Minibinder mutations against a Bacilli chitooligosaccharide deacetylase

The target is a chitooligosaccharide deacetylase from Bacilli, possibly one domain of it: MRKLSISITALLIISACGAENNGNGSENGNINGNDQSLEENISQNQNGTNNNNEENDNEEDNEEVNEQNNEENHEEAESEELEVLYELQSDHTVRPIDDADEQVVLFTIDDAPDNHGVEMAEILQELDVPAIFFVNGHFINSEEGAEELQAIYDLGFEIGNHSMTHPNFNNISEEQQHDEIVDLNDKIEEIIGERPRFYRAPFGVNTDYSKQVVEDEGMQWMNWTYGYDYFEEYMEKDALADIMVNTELLRDGANLLMHDRDFTKEALEDIVEGLREKGYGFVDPDTIK

The starting binder has 63 residues: MKTFEELAEEAAKASKKIETEEEKEEYLDLLDRADEIYDNADDDERRKRALPMMPMHMIAMAL

The site is built mostly from target loops. Binder helix 3 lays Leu51, Met53, Met54, Pro55, His57 and Met58 across a largely aromatic surface that includes target Phe203, Trp224, Tyr230 and Phe231. Beside it, binder Asp35, Tyr38 and Asp39 in helix 2 and Arg46 in helix 3 hydrogen-bond to the target stretch from Thr165 to Asn171, while binder Arg47 rests against target His138 and Phe139.

Every structure here is predicted, and every binding outcome is computed from those structures, not measured. Each round is compared with the working design, the best binder up to that point.

With p.Asp39Tyr in round 1, predicted binding weakens sharply. Binder Asp39 in helix 2 hydrogen-bonds to target Asn171, whereas the tyrosine variant cannot be placed on the target with confidence. A bulky ring is probably a poor substitute for a short carboxylate beside this amide. Asp39 stays.

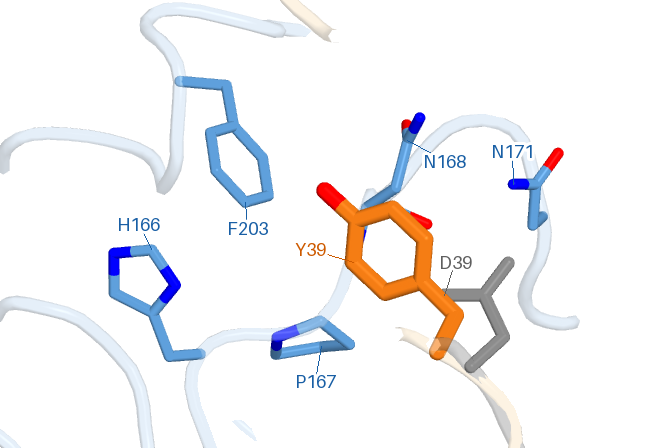
The p.Asp39Tyr variant is overlaid on the earlier pose near target Asn168, Asn171 and Phe203, with the old side chain gray, the new one orange and target residues blue. Throughout, dashed lines are the polar contacts of just the one model drawn; the text goes by what most predictions agree on, which may be fewer bonds.

Round 2 concerns p.Ala12His, and predicted binding holds about level. Binder Ala12 in helix 1 has no consistent contact with the target, while the longer histidine reaches target Glu232 and forms a hydrogen bond. That bond brings no clear advantage in this design, and the mutation is not kept.

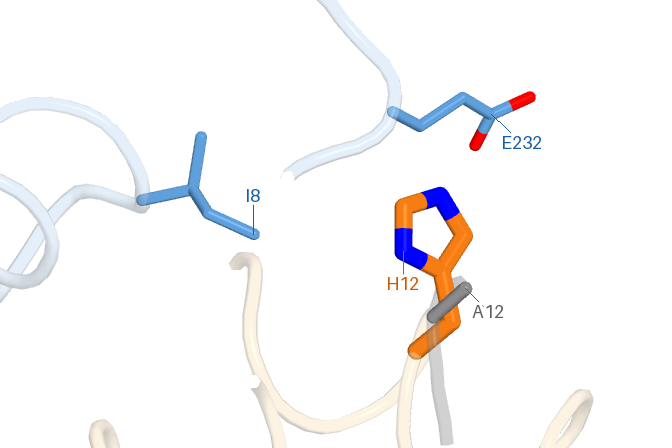
The p.Ala12His mutation is shown with target Ile8 and Glu232.

Were the binder to take on p.Glu19Trp, as in round 3, the expected result would be a large loss of binding. Binder Glu19 lies in a loop and makes no lasting target contact, yet the tryptophan variant has no reliable binding mode. The contacts do not explain this, though a large hydrophobic ring might disturb the binder's own loop. Glu19 stays.

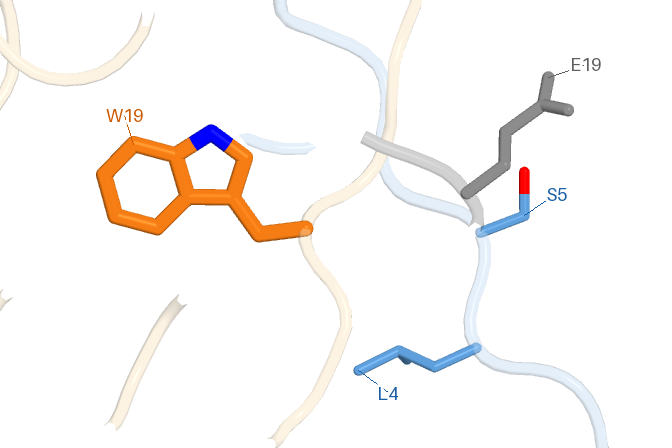
The p.Glu19Trp variant is overlaid on the earlier pose near target Leu4 and Ser5.

As far as modelled binding goes, the round 4 pairing of p.Glu19Arg and p.Met53Gln is strongly detrimental. The first reverses a charge in the binder loop. The second puts a polar amide in helix 3, where methionine lies against target Phe203. No dependable complex emerges. Losing that hydrophobic contact is a plausible cause, but position 19 has already proved sensitive, so neither mutation can be singled out. Both are dropped.

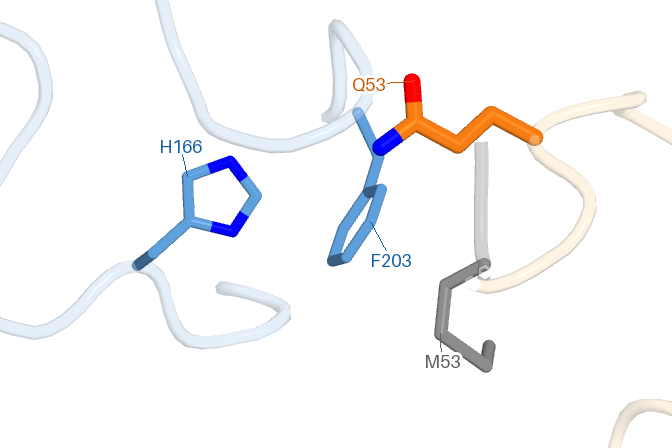
The p.Met53Gln mutation is overlaid on the earlier pose beside target His166 and Phe203.

Incorporating p.Pro55Glu in round 5 is predicted to boost affinity. Binder Pro55 in helix 3 touches target Tyr230 and Phe231. Glutamate keeps the Phe231 contact and adds a hydrogen bond to the backbone of target Glu232, although it also comes close to the like charge of target Glu233. The new bond may outweigh that repulsion, and removing a proline may also steady the helix. Glu55 joins the working design.

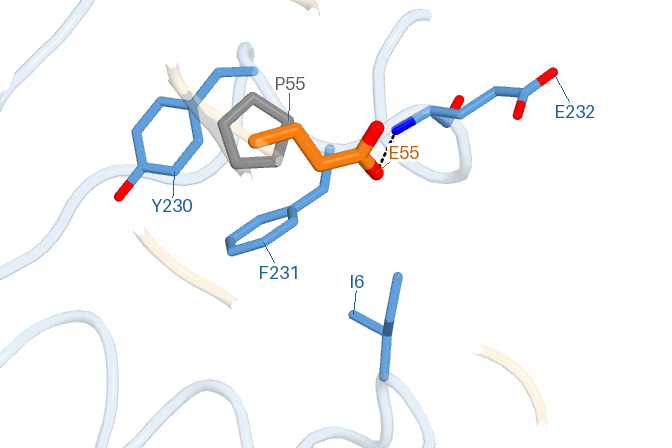
The p.Pro55Glu mutation is shown with target Tyr230, Phe231 and Glu232.

With p.Met54His in round 6, computed binding falls steeply. Binder Met54 in helix 3 nestles among target Phe203, Trp224 and Tyr230, and the histidine variant finds no convincing position on the target. A flexible, nonpolar side chain likely fits these rings better than a rigid, polar imidazole. Met54 stays.

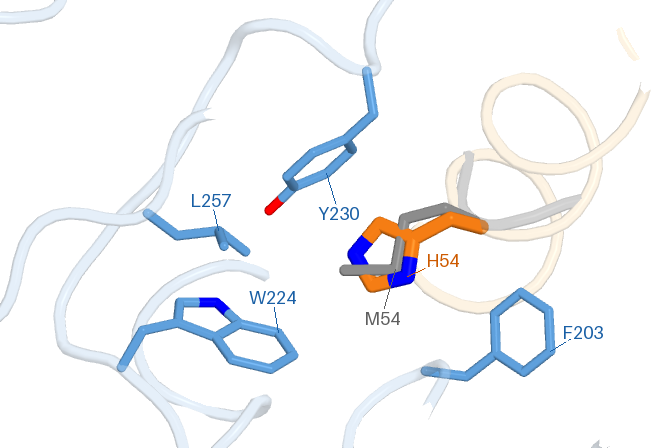
The p.Met54His variant is overlaid on the earlier pose among target Phe203, Trp224, Tyr230 and Leu257.

Round 7 combines p.Ile18Leu and p.Asp35Glu, and predicted binding improves. Binder loop position 18 has no regular target contact with either side chain. In helix 2, Glu35 keeps the hydrogen bonds that aspartate makes to target Asn168 and Asn171, and the longer side chain also leans on Asn168. The binder moves a little, bringing its Ala62 against target Leu11, while its Asp39 loses a packing contact with Asn171. The extra reach at position 35 may help, but the round does not separate the two mutations. Both are carried forward.

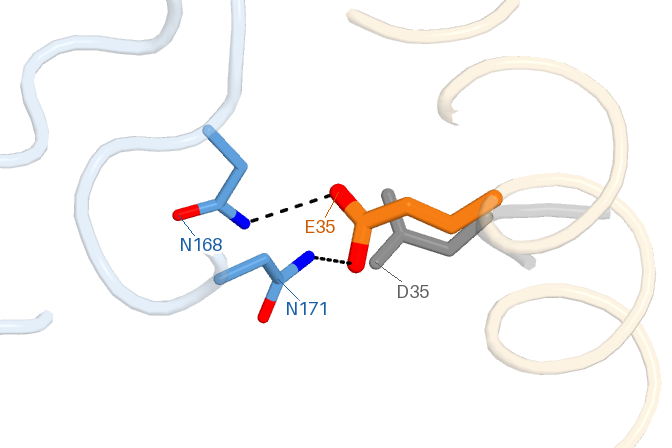
The p.Asp35Glu mutation is shown with target Asn168 and Asn171.

Were the binder to take on both p.Arg46Glu and p.Met54Arg, as in round 8, the predicted result would be much weaker binding. Binder Arg46 donates hydrogen bonds to the side chain and backbone of target Thr165, a role glutamate cannot fill. Arginine at binder position 54 would bring a charge into the aromatic cluster that methionine occupies. The variant yields no trustworthy complex, and either change could be responsible. Neither is kept.

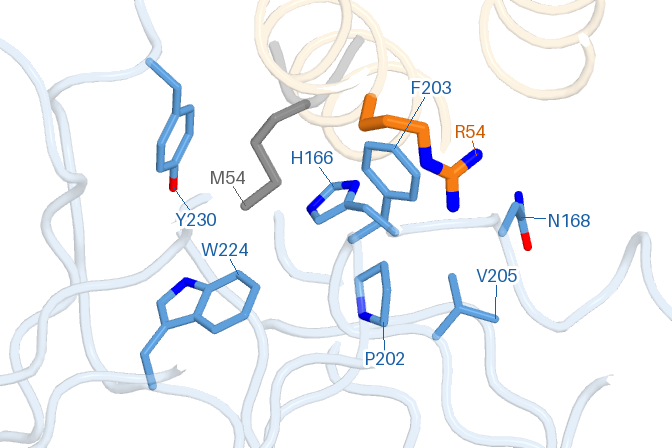
The p.Met54Arg mutation is overlaid on the earlier pose near target Phe203, Trp224 and Tyr230.

For predicted binding, p.Ala12Asn together with p.Leu18Ile in round 9 is highly detrimental. Binder Ala12 by now grazes target Glu232, whereas asparagine makes no persistent contact. Position 18, returned to its starting isoleucine, still has no stable contact either. The binder shifts and its Ala62 leaves target Leu11. These small changes do not account for so large a drop, nor show which mutation causes it. The working design keeps Ala12 and Leu18.

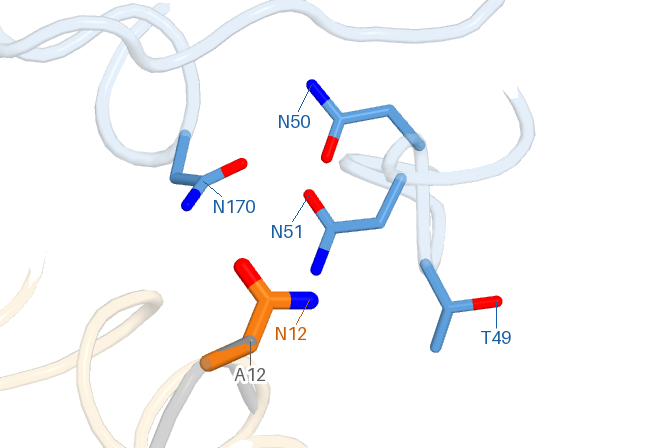
The p.Ala12Asn mutation is shown with the old binder overlaid on the new pose, near target Thr49, Asn50, Asn51 and Asn170.

Incorporating p.Ala12His in round 10 is expected to raise affinity. Where alanine only brushes target Glu232, histidine both hydrogen-bonds to it and rests against it, and the binder adjusts its position. The same mutation is neutral in round 2, before Leu18, Glu35 and Glu55 are present. Those changes may set helix 1 where histidine can engage Glu232 more fully, so a neutral mutation can be worth retesting as a design changes. His12 enters the working design.

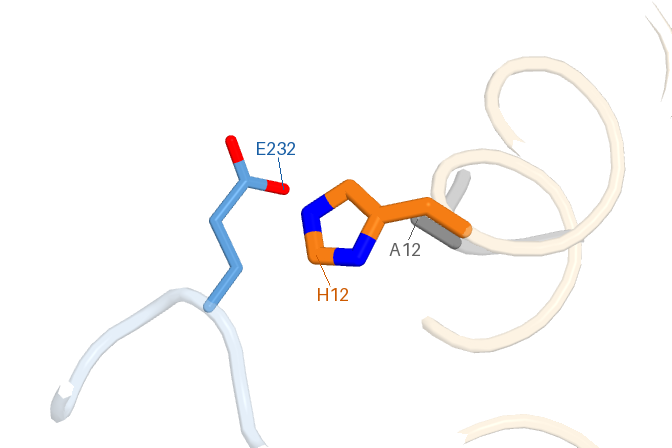
The p.Ala12His mutation is shown with target Glu232.

With p.Met54His on this updated design in round 11, predicted binding again weakens greatly. This time a complex is modelled, and histidine touches the same target residues as methionine: Phe203, Trp224 and Tyr230. However, the binder is displaced, its Leu51 loses target Met235, and its Glu55 loses a contact with target Tyr230 present in the working design. The imidazole seems to reach the right partners without seating the helix as well. Met54 is retained.

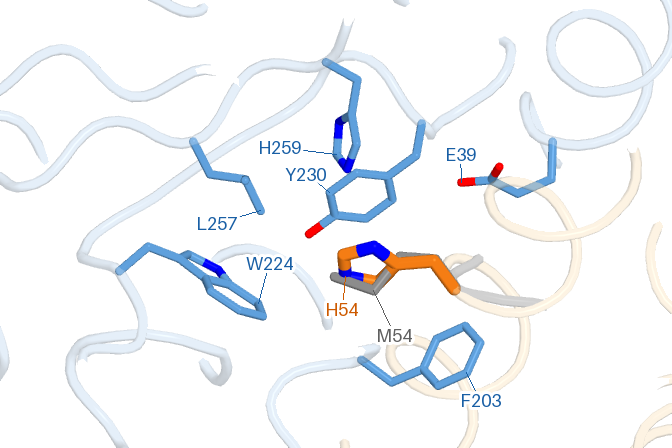
The p.Met54His mutation is shown with the old binder overlaid on the new pose, among target Phe203, Trp224, Tyr230, Leu257 and His259.

Round 12 tests p.Arg46Phe, and computed binding worsens markedly. Binder Arg46 in helix 3 lies against target His138 as well as hydrogen-bonding to Thr165. Phenylalanine has no donor groups and holds no steady contact, and the binder adopts a different pose. The arginine probably helps anchor the binder's orientation, and it stays.

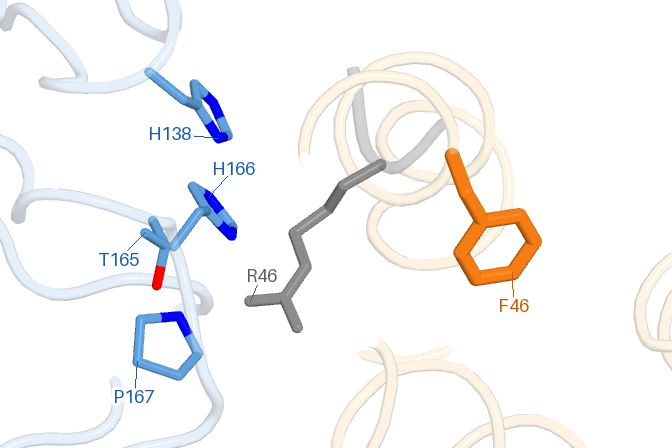
The p.Arg46Phe mutation is shown with target His138, Thr165, His166 and Pro167.

Were the binder to take on p.Arg47Leu, as in round 13, a severe loss of binding would be expected. In the working design, Arg47 in helix 3 forms a salt bridge with target Asp114 and lies along target Phe139. The leucine variant has no confidently modelled complex. Leucine could in principle cover an aromatic ring but cannot pair with aspartate, which suggests that charge and reach matter here. Arg47 stays.

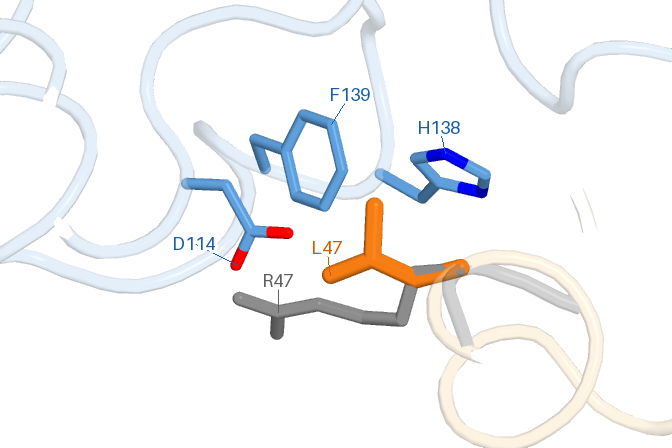
The p.Arg47Leu variant is overlaid on the earlier pose beside target Asp114, His138 and Phe139.

As far as predicted binding goes, p.Arg46Leu in round 14 is very damaging. It removes the binder's hydrogen-bond donors for target Thr165, and the variant's placement becomes uncertain. Glutamate, in a double mutant, and phenylalanine and leucine, each alone, all fare badly here, consistent with a need for a long side chain that donates hydrogen bonds. Arg46 is retained.

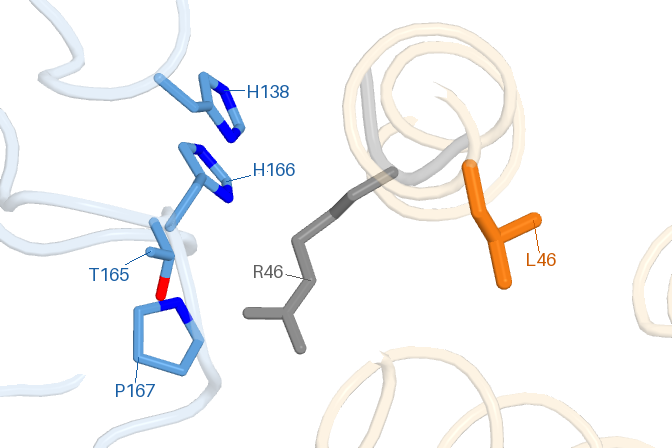
The p.Arg46Leu mutation is shown with target His138, Thr165, His166 and Pro167.

Incorporating p.Asp43Val in round 15 leaves predicted affinity essentially unaltered. At this helix 3 position, aspartate and valine both touch target His138, so the contact does not appear to need a charge. The binder resettles, its Arg47 gaining a backbone hydrogen bond with target Arg261 and its Leu51 losing target Tyr230, changes that may offset each other. Asp43 stays.

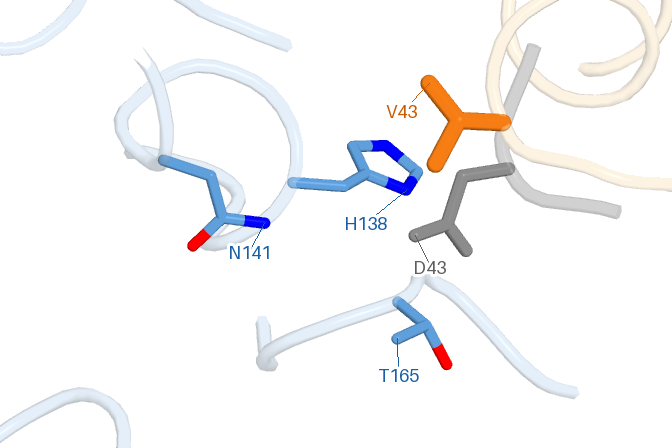
The p.Asp43Val mutation is shown with target His138, Asn141 and Thr165.

The best design overall is the one from round 10, carrying p.Ala12His, p.Ile18Leu, p.Asp35Glu and p.Pro55Glu. Its interface is modelled with confidence, and it is predicted to bind far better than the starting binder.

Its sequence is: MKTFEELAEEAHKASKKLETEEEKEEYLDLLDRAEEIYDNADDDERRKRALPMMEMHMIAMAL

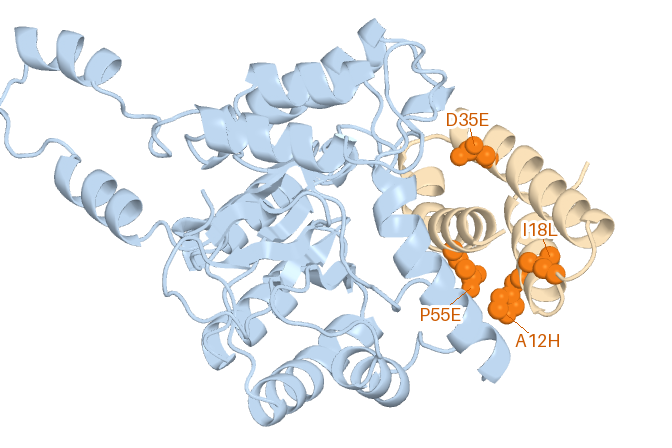
The whole final complex is shown with the target pale blue, the binder pale orange and the side chains that differ from the start as orange spheres.

Against this target, the predictions favor a flexible hydrophobic side chain, methionine, at binder position 54 among target Phe203, Trp224 and Tyr230. Binder Tyr38, Leu51, Met53, His57, Met58 and Ile59 cover the surrounding surface, though none is tested alone. The predictions also favor arginine at binder position 46 for target Thr165 and at 47 for target Asp114 and Phe139, along with carboxylates at 35 and 39 for target Asn168 and Asn171. Target Glu232 is best served by binder Glu55 at its backbone and, with the other retained mutations present, by His12. Leu18 and Glu35 are supported only as a pair, and position 43 tolerates valine.

The changes to avoid, by the same predictions, are histidine and probably a charge at binder position 54, hydrophobic replacements for Arg46 or Arg47, and a bulky aromatic at 39. The binder loop also calls for care, since tryptophan at 19 is predicted to be very costly even though Glu19 has no steady contact with the target.